# Design review: a minibinder against a bacterial DUF1330 protein

The target was a bacterial DUF1330 domain-containing protein, possibly a single domain of a longer chain. The site lay mostly on its helices, where charged and polar side chains mixed with alanines and larger aliphatic residues, and extended to a pair of arginines on its strands.

Target sequence: MPKAYWVGAHMTVKDPEKLNAYAKLAAQASAKHGGVVLARGGVGAGKVLSLEGFDQSRVAVTEFPSMKHAIDCFNSEEYQASMKILDGGVERDVFIVEGLE

Starting minibinder, 92 residues: STEEEKKIQAIVEELWPQLEKLFDEWQKKEGKNYEISPSEEKIAKTLIKIILENKKERQGLNEKNAEKIKSEVKEKVLNFLKELADPDVQPN

Computed backbone of the complex, before any changes:
Amino acid sequence: MPKAYWVGAHMTVKDPEKLNAYAKLAAQASAKHGGVVLARGGVGAGKVLSLEGFDQSRVAVTEFPSMKHAIDCFNSEEYQASMKILDGGVERDVFIVEGLE
Amino acid sequence: STEEEKKIQAIVEELWPQLEKLFDEWQKKEGKNYEISPSEEKIAKTLIKIILENKKERQGLNEKNAEKIKSEVKEKVLNFLKELADPDVQPN
């Protein structure tokens, strides 16, 4: 069963405290559904290089055991509550892509 | 409704001191001394409300299940408070 990769990119932070609270709860949801952070960082820490397109200030990649695990995480009570806590605290793109293996 | 909102808010105000106590006990055991800021307290109370409202919508809230629901809400929010005290957590 192929892994799935949850990607957060293109982030502009509007409210750092909301983002921090969201991240704590979202990390709990991710862990309950088998999520493992593979990459996380920002341009300021030298962990992101934007080669073409829009500059990426902060990127995170989380691996899940399957597309179903990632979708179940998104639909979980914890993750949905985290989105309400975030409440416009960031602008970003978030998507899940199925891996090859 | 306004009456339902008042009932939910009363439960939030009931549970918060219990959560503060549980968090303080956990911190003492772990040798931690994290001070919850006023804005973090507001966020935590909002989280209590959100989780409680979701459980009420999915399961109902009545005399038979109130203490079970309150216990479940406290467990989830306590875990959130414990994660606030962890400086290594990063946003997804």
């Amino acid at each position: 069963m192929p892994k799935a990769y949850w990607v957060g990119a293109h982030m502009t932070v509007k409210d750092p405290e909301k983002l921090n609270a969201y991240a704590k709860l979202a990390a709990q949801a991710s862990a309950k559904h088998g999520g493992v952070v593979l990459a996380r960082g920002g341009v300021g820490a030298g962990k992101v290089l934007s080669l073409e397109g829009f500059d990426q200030s902060r990127v995170a990649v989380t691996e899940f055991p399957s597309m179903k695990h990632a979708i179940d995480c998104f639909n979980s009570e914890e993750y949905q509550a985290s989105m309400k806590i975030l409440d416009g605290g960031v602008e970003r793109d978030v998507f899940i892509v199925e891996g090859l293996e | 409704s306004t009456e339902e909102e008042k009932k939910i808010q009363a439960i939030v105000e009931e549970l918060w001191p219990q959560l503060e106590k549980l968090f303080d006990e956990w911190q003492k055991k772990e040798g931690k001394n994290y001070e919850i800021s006023p804005s973090e307290e507001k966020i935590a109370k909002t989280l209590i409300k959100i989780i409680l409202e979701n459980k009420k919508e999915r399961q109902g809230l009545n005399e038979k299940n109130a203490e079970k629901i309150k216990s479940e809400v406290k467990e989830k929010v306590l875990n959130f408070l414990k994660e606030l005290a962890d400086p290594d957590v990063q946003p997804n």

All structures and effects on binding were computed, and none was measured. Each round applied one or more edits to the template, meaning the best design up to that point, and was judged against it.

## The binder's tail and the helices facing target Glu77

Round 1, Q90Y, was predicted to be strongly beneficial and gave a new template. The starting design could not be placed reliably on the target, so its Gln90 had no contacts to compare. Tyr90, in the binder's C-terminal tail, lay against target Met11, Leu19, Ala23, Arg40, Arg58 and Ala60. An aromatic ring can cover both aliphatic side chains and the flat faces of arginines, which may have helped settle the pose.

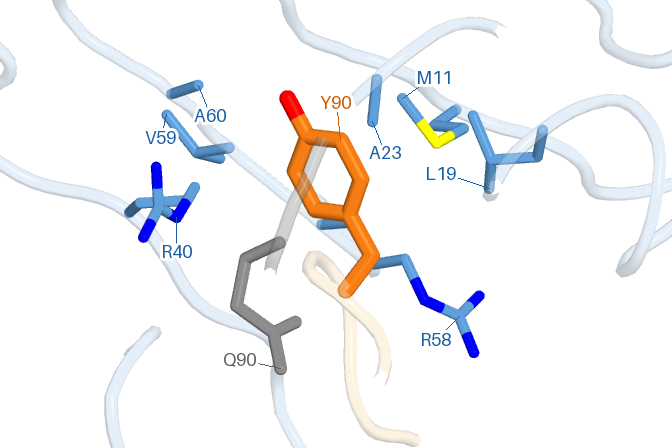
Q90Y near target Leu19, Ala23, Arg40 and Arg58, with the old binder laid onto the new pose, the old side chain gray, the new one orange and target residues blue. Throughout, dashed lines are the polar contacts of just the one model drawn; the text counts only contacts that most of the models share.

Round 2 tried K76I, which was predicted to be strongly deleterious and was dropped. Lys76, on binder helix 3, had sat near the like charge of target Lys32, whereas isoleucine only grazed target Gln28, Glu77 and Glu78. Binder Ile51 and Lys55 gained contact with target Glu77, but binder Ser37 lost its hydrogen bond to target Glu17 and binder Ile43 left target Lys18. Those losses may have outweighed any relief of repulsion.

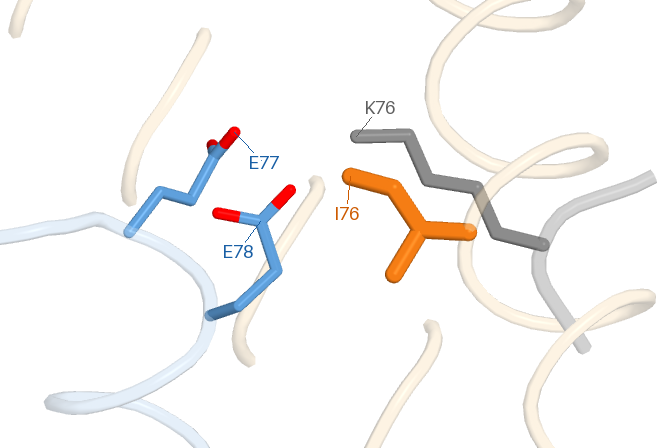
K76I beside target Glu77 and Glu78.

In round 3, I51L was predicted to be deleterious, and the template stood. Neither side chain at this position on binder helix 2 touched the target consistently, so direct contacts did not explain the result. Elsewhere, binder Asn54 left target Glu77, and binder Asn92 lost a backbone hydrogen bond with target Ala45.

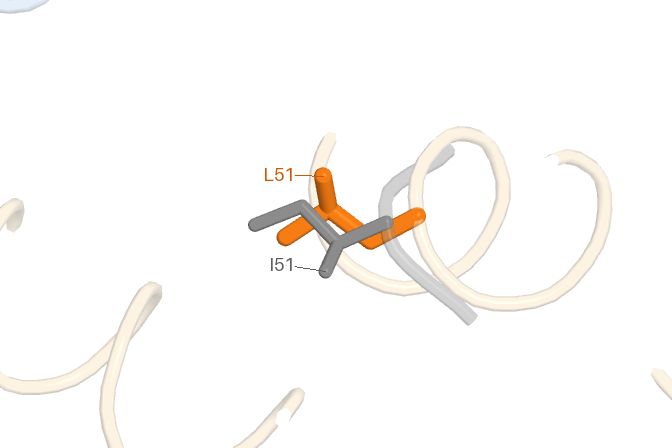
I51L, with no target residue close enough to be drawn.

Round 4 combined N54I/K76I/E83A, a set predicted to be beneficial, and all three edits entered the template. Binder Asn54 had touched only target Glu77, while isoleucine also reached Gln80 and Ala81, offering that helix more nonpolar surface. Binder Ile76 traded the vicinity of target Lys32 for contact with Glu78. Binder Ala83 kept the glutamate's packing and backbone hydrogen bond with target Lys24.

The pose shifted as well. Binder Lys55 replaced binder Arg58 as the salt-bridge partner of target Glu77, and the arginine formed a hydrogen bond to the backbone of target Asn75. No single edit could be credited, although the contrast with round 2 suggested that the other edits offset or altered the effect of K76I.

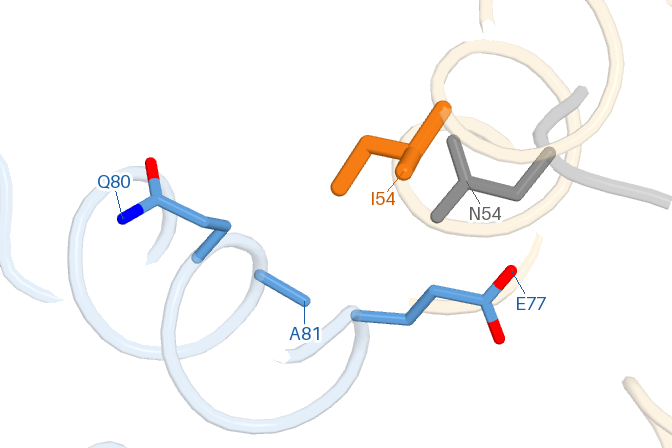
N54I beside target Glu77, Gln80 and Ala81.

## Around target Ala81 and Ile85, and the tip of the tail

L47Y, in round 5, was predicted to be deleterious and was not kept. Leu47 on binder helix 2 had rested on target Leu25 and Ile85. Tyrosine retained both and added target Ala81, so broader contact did not mean a better fit. Its rigid ring or polar hydroxyl may have suited this aliphatic patch poorly.

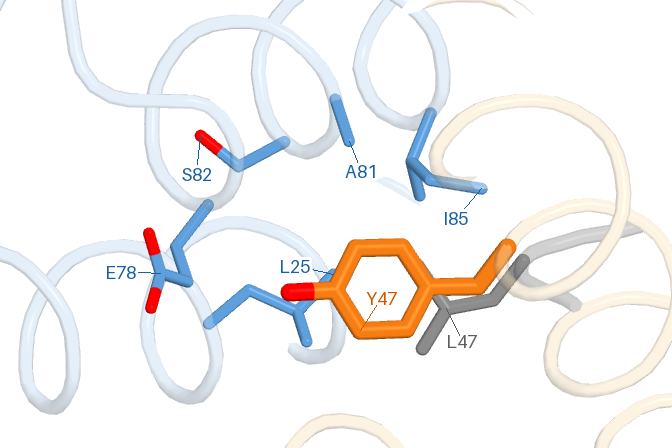
L47Y among target Leu25, Ala81 and Ile85.

Round 6 repeated I51L, which this time was predicted to be beneficial and joined the template. Binder Ile51 had only brushed target Ala81, whereas leucine sat firmly against it, although binder Tyr90 lost contact with target Lys24. The shift in round 4 had probably brought this position close enough for leucine's branched tip to meet the alanine's methyl group, which would explain the difference from round 3.

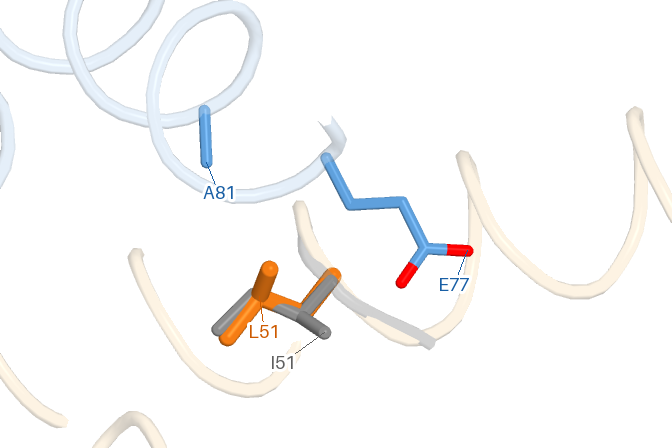
I51L beside target Glu77 and Ala81.

For round 7, L47W, the prediction was strongly deleterious, and binder Leu47 stayed. Like tyrosine, tryptophan added target Ala81 to the existing contacts with Leu25 and Ile85. Both aromatics fell behind leucine, the larger by a wider margin, which suggested limited room between the helices.

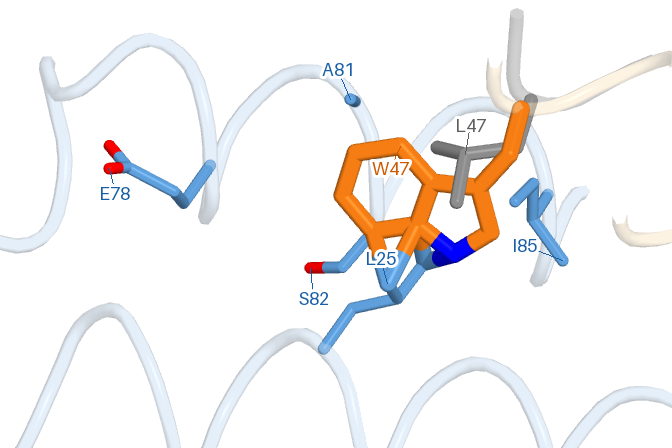
L47W among target Leu25, Ala81 and Ile85.

Round 8 tested N92V, which was predicted to be neutral and was not carried forward. The binder's terminal Asn92 had no stable partner, while valine reached target Tyr22. Binder Ile54 lost target Lys84 and binder Leu84 lost target Lys24, perhaps cancelling the new hydrophobic contact.

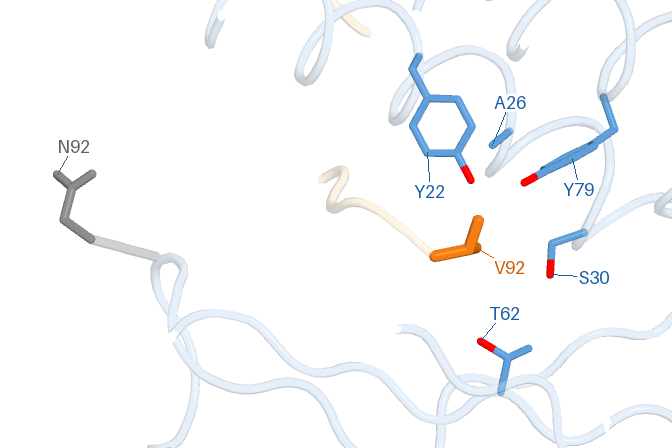
N92V near target Tyr22, Ala26 and Tyr79, with the old binder laid onto the new pose.

T46S was predicted to be neutral in round 9, leaving the template unchanged. Thr46 on binder helix 2 had leaned on target Ile85, and serine, lacking the methyl group, hardly reached it. That contact appeared to contribute little.

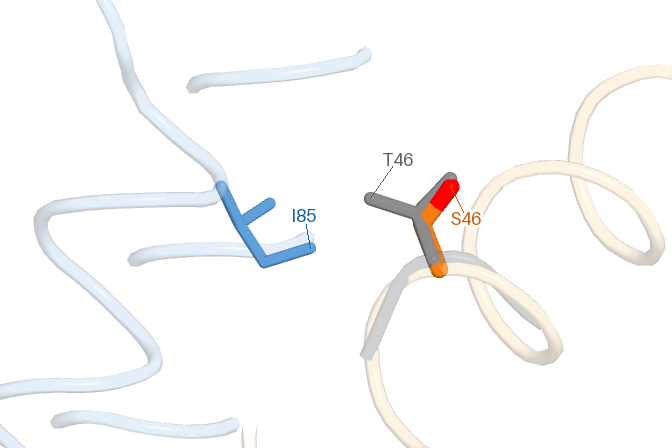
T46S beside target Ile85.

## Binder helix 3 and the adjoining tail

Round 10 introduced Q59H/F80N/V89I, which was predicted to be deleterious and was set aside. Phe80 on binder helix 3 had covered target Ala21, Lys24 and Leu25. Asparagine gave up Ala21 but formed hydrogen bonds to target Gln28 and the backbone of Leu25. Binder His59 hydrogen-bonded to target Glu77, which glutamine had only skimmed, and binder Ile89 lightly touched target Lys24, where valine had had no regular partner. Binder Ala83 lost its backbone hydrogen bond to that lysine. The new polar contacts may not have repaid the loss of the ring, but the edits were not tested separately.

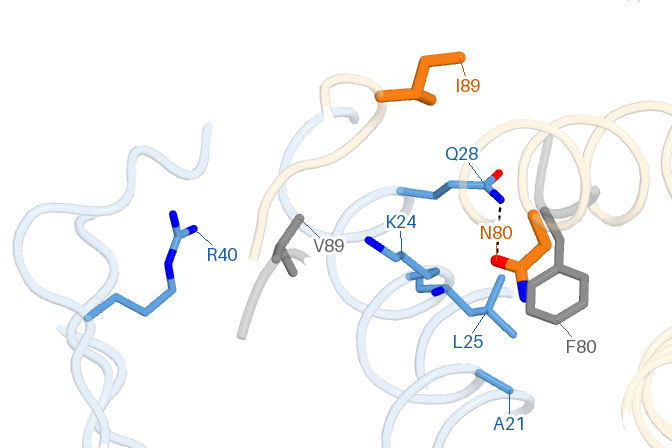
F80N/V89I with target Ala21, Lys24, Leu25, Gln28 and Arg40.

In round 11, I76R was predicted to be strongly deleterious and was discarded. Binder Ile76 had lain against target Glu78, but arginine formed no salt bridge there and instead met target Val36 in a shifted pose. Binder Phe80 also lost target Lys24. The long, charged side chain seemed hard to accommodate in the template's arrangement.

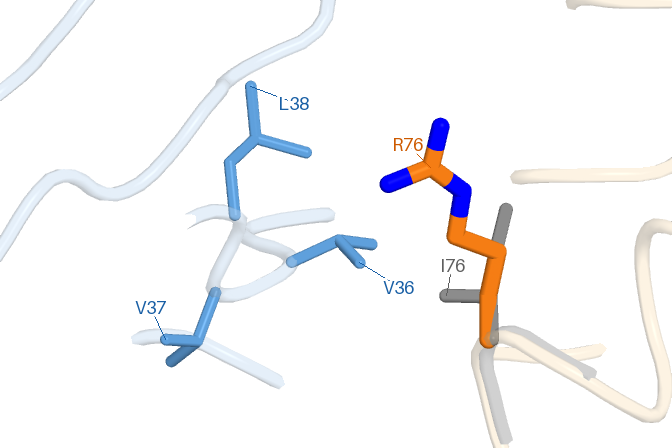
I76R near target Val36, Val37 and Leu38, with the old binder laid onto the new pose.

Round 12, T46E/Y90Q/N92Q, was predicted to be neutral, so the template was retained. Binder Glu46 touched target Ile85 as threonine had, and binder position 92 remained without a steady partner. Returning binder Tyr90 to glutamine removed its contacts with target Ala23, Arg40 and Arg58. Given the large effect in round 1, the edited helices may by then have held the pose without the tyrosine, though compensation by the accompanying edits could not be excluded.

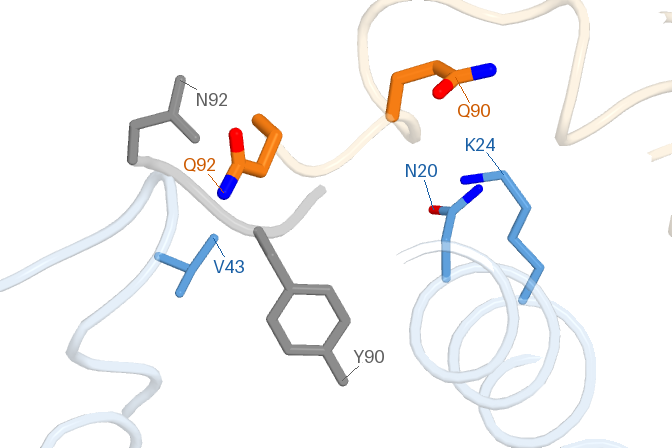
Y90Q/N92Q near target Asn20, Lys24 and Val43, with the old binder laid onto the new pose.

The prediction for I76F in round 13 was neutral, and isoleucine stayed. Phenylalanine kept the contact with target Glu78 and spread onto Leu25 and Gln28, while binder Gln59 gained a hydrogen bond to target Glu77. There appeared to be room for a ring here, but no advantage in filling it.

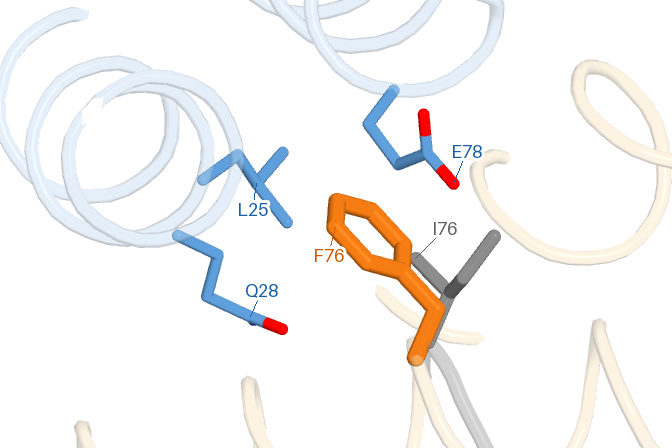
I76F among target Leu25, Gln28 and Glu78.

## Around target Glu77, Glu78 and Glu17

Round 14 applied K55Y/R58A/I76M, which was predicted to be strongly deleterious and was rejected. On binder helix 2, Lys55 had formed a salt bridge with target Glu77, while Arg58 had lain against that glutamate and hydrogen-bonded to the backbone of target Asn75. Neither replacement held any steady contact. Binder Met76 still touched target Glu78, although binder Phe80 lost target Lys24. Removing both positive side chains beside an acidic surface was the likeliest cause, though it was not isolated.

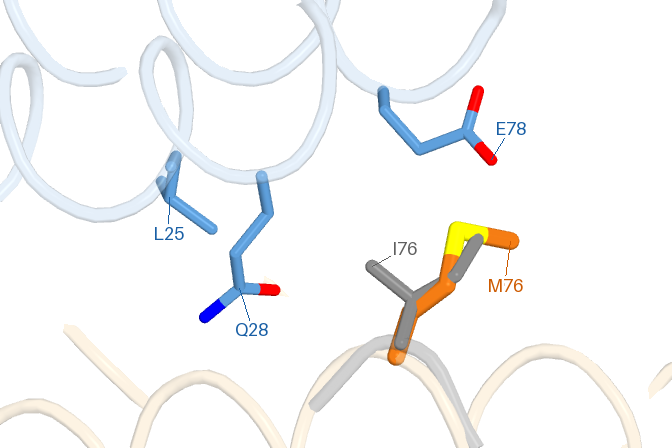
I76M among target Leu25, Gln28 and Glu78.

I76T, in round 15, was predicted to be neutral and was not adopted. The binder residue exchanged its packing against target Glu78 for a backbone hydrogen bond to target Gln28. Together with round 13, this suggested that the position accepted uncharged side chains of quite different sizes.

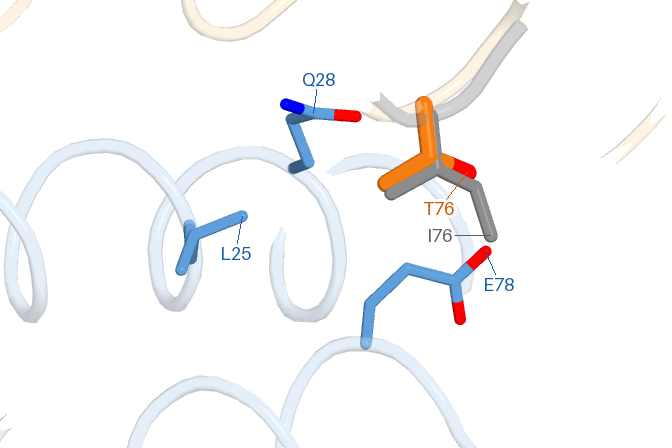
I76T among target Leu25, Gln28 and Glu78.

In round 16, I50M/R58A/N92L was predicted to be strongly deleterious, and the template stood. Binder Ile50 had spanned target Ala81, Lys84 and Ile85, whereas methionine kept only Lys84. Binder Ala58 again lost the arginine's contacts with target Asn75 and Glu77. Binder Leu92, unlike asparagine, settled against target Leu19 and Arg58, but binder Phe80 and Leu84 lost target Leu25 and Lys24, respectively. The tail's gain apparently could not offset the losses along the helices. Sharing this outcome with round 14 made R58A a suspect, although it was never tried alone.

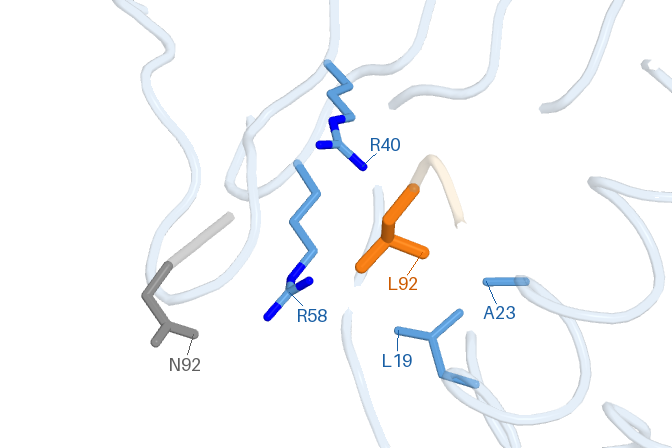
N92L near target Leu19, Ala23, Arg40 and Arg58, with the old binder laid onto the new pose.

Round 17, S39R/P87Q/V89Q, was predicted to be neutral and was not kept. Ser39 on binder helix 2 had hydrogen-bonded to target Glu17, and arginine formed salt bridges with both Asp15 and Glu17. Binder positions 87 and 89 had no lasting target contact before or after. Exposed salt bridges often yield little because water competes for the charges. Any gain may also have been offset as binder Ile43 left target Glu17 and binder Ala83 lost its hydrogen bond to target Lys24.

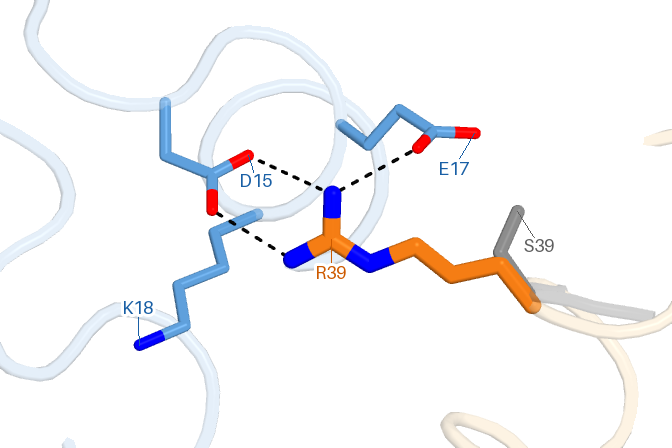
S39R beside target Asp15, Glu17 and Lys18.

## The interface as a whole

The best design was the template from round 6, carrying I51L/N54I/K76I/E83A/Q90Y. It ranked far above the start in predicted binding, and its interface was modelled with confidence.

Final sequence: STEEEKKIQAIVEELWPQLEKLFDEWQKKEGKNYEISPSEEKIAKTLIKILLEIKKERQGLNEKNAEKIKSEVKEIVLNFLKALADPDVYPN

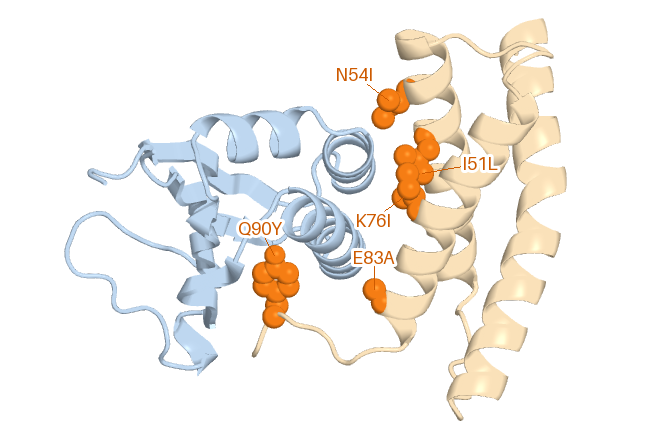
The final complex, with the target pale blue, the binder pale orange and side chains that differ from the start as orange spheres.

The predictions favored an aliphatic face on binder helix 2, with Leu47, Ile50, Leu51 and Ile54 covering the target surface around Leu25, Ala81 and Ile85. Aromatics were disfavored at binder position 47, and leucine was preferred at 51 only in the pose where it reached target Ala81. Beside that face, the predictions favored positive side chains at binder positions 55 and 58, facing target Glu77, and binder Phe80 over target Ala21, Lys24 and Leu25. Designs that removed those charges or made position 80 small and polar fell behind, although the evidence for binder positions 50, 54, 55, 58 and 80 came only from combined edits.

Other binder positions were more permissive. In the final pose, position 76 accepted isoleucine, phenylalanine or threonine, but arginine was strongly disfavored. Tyrosine at 90 helped greatly when the pose was uncertain and appeared dispensable later, while edits at 39, 46, 87, 89 and 92 brought no predicted gain. Overall, the predictions favored snug aliphatic packing flanked by positive charge toward target Glu77 over extra bulk in the center or extra contacts at the edges.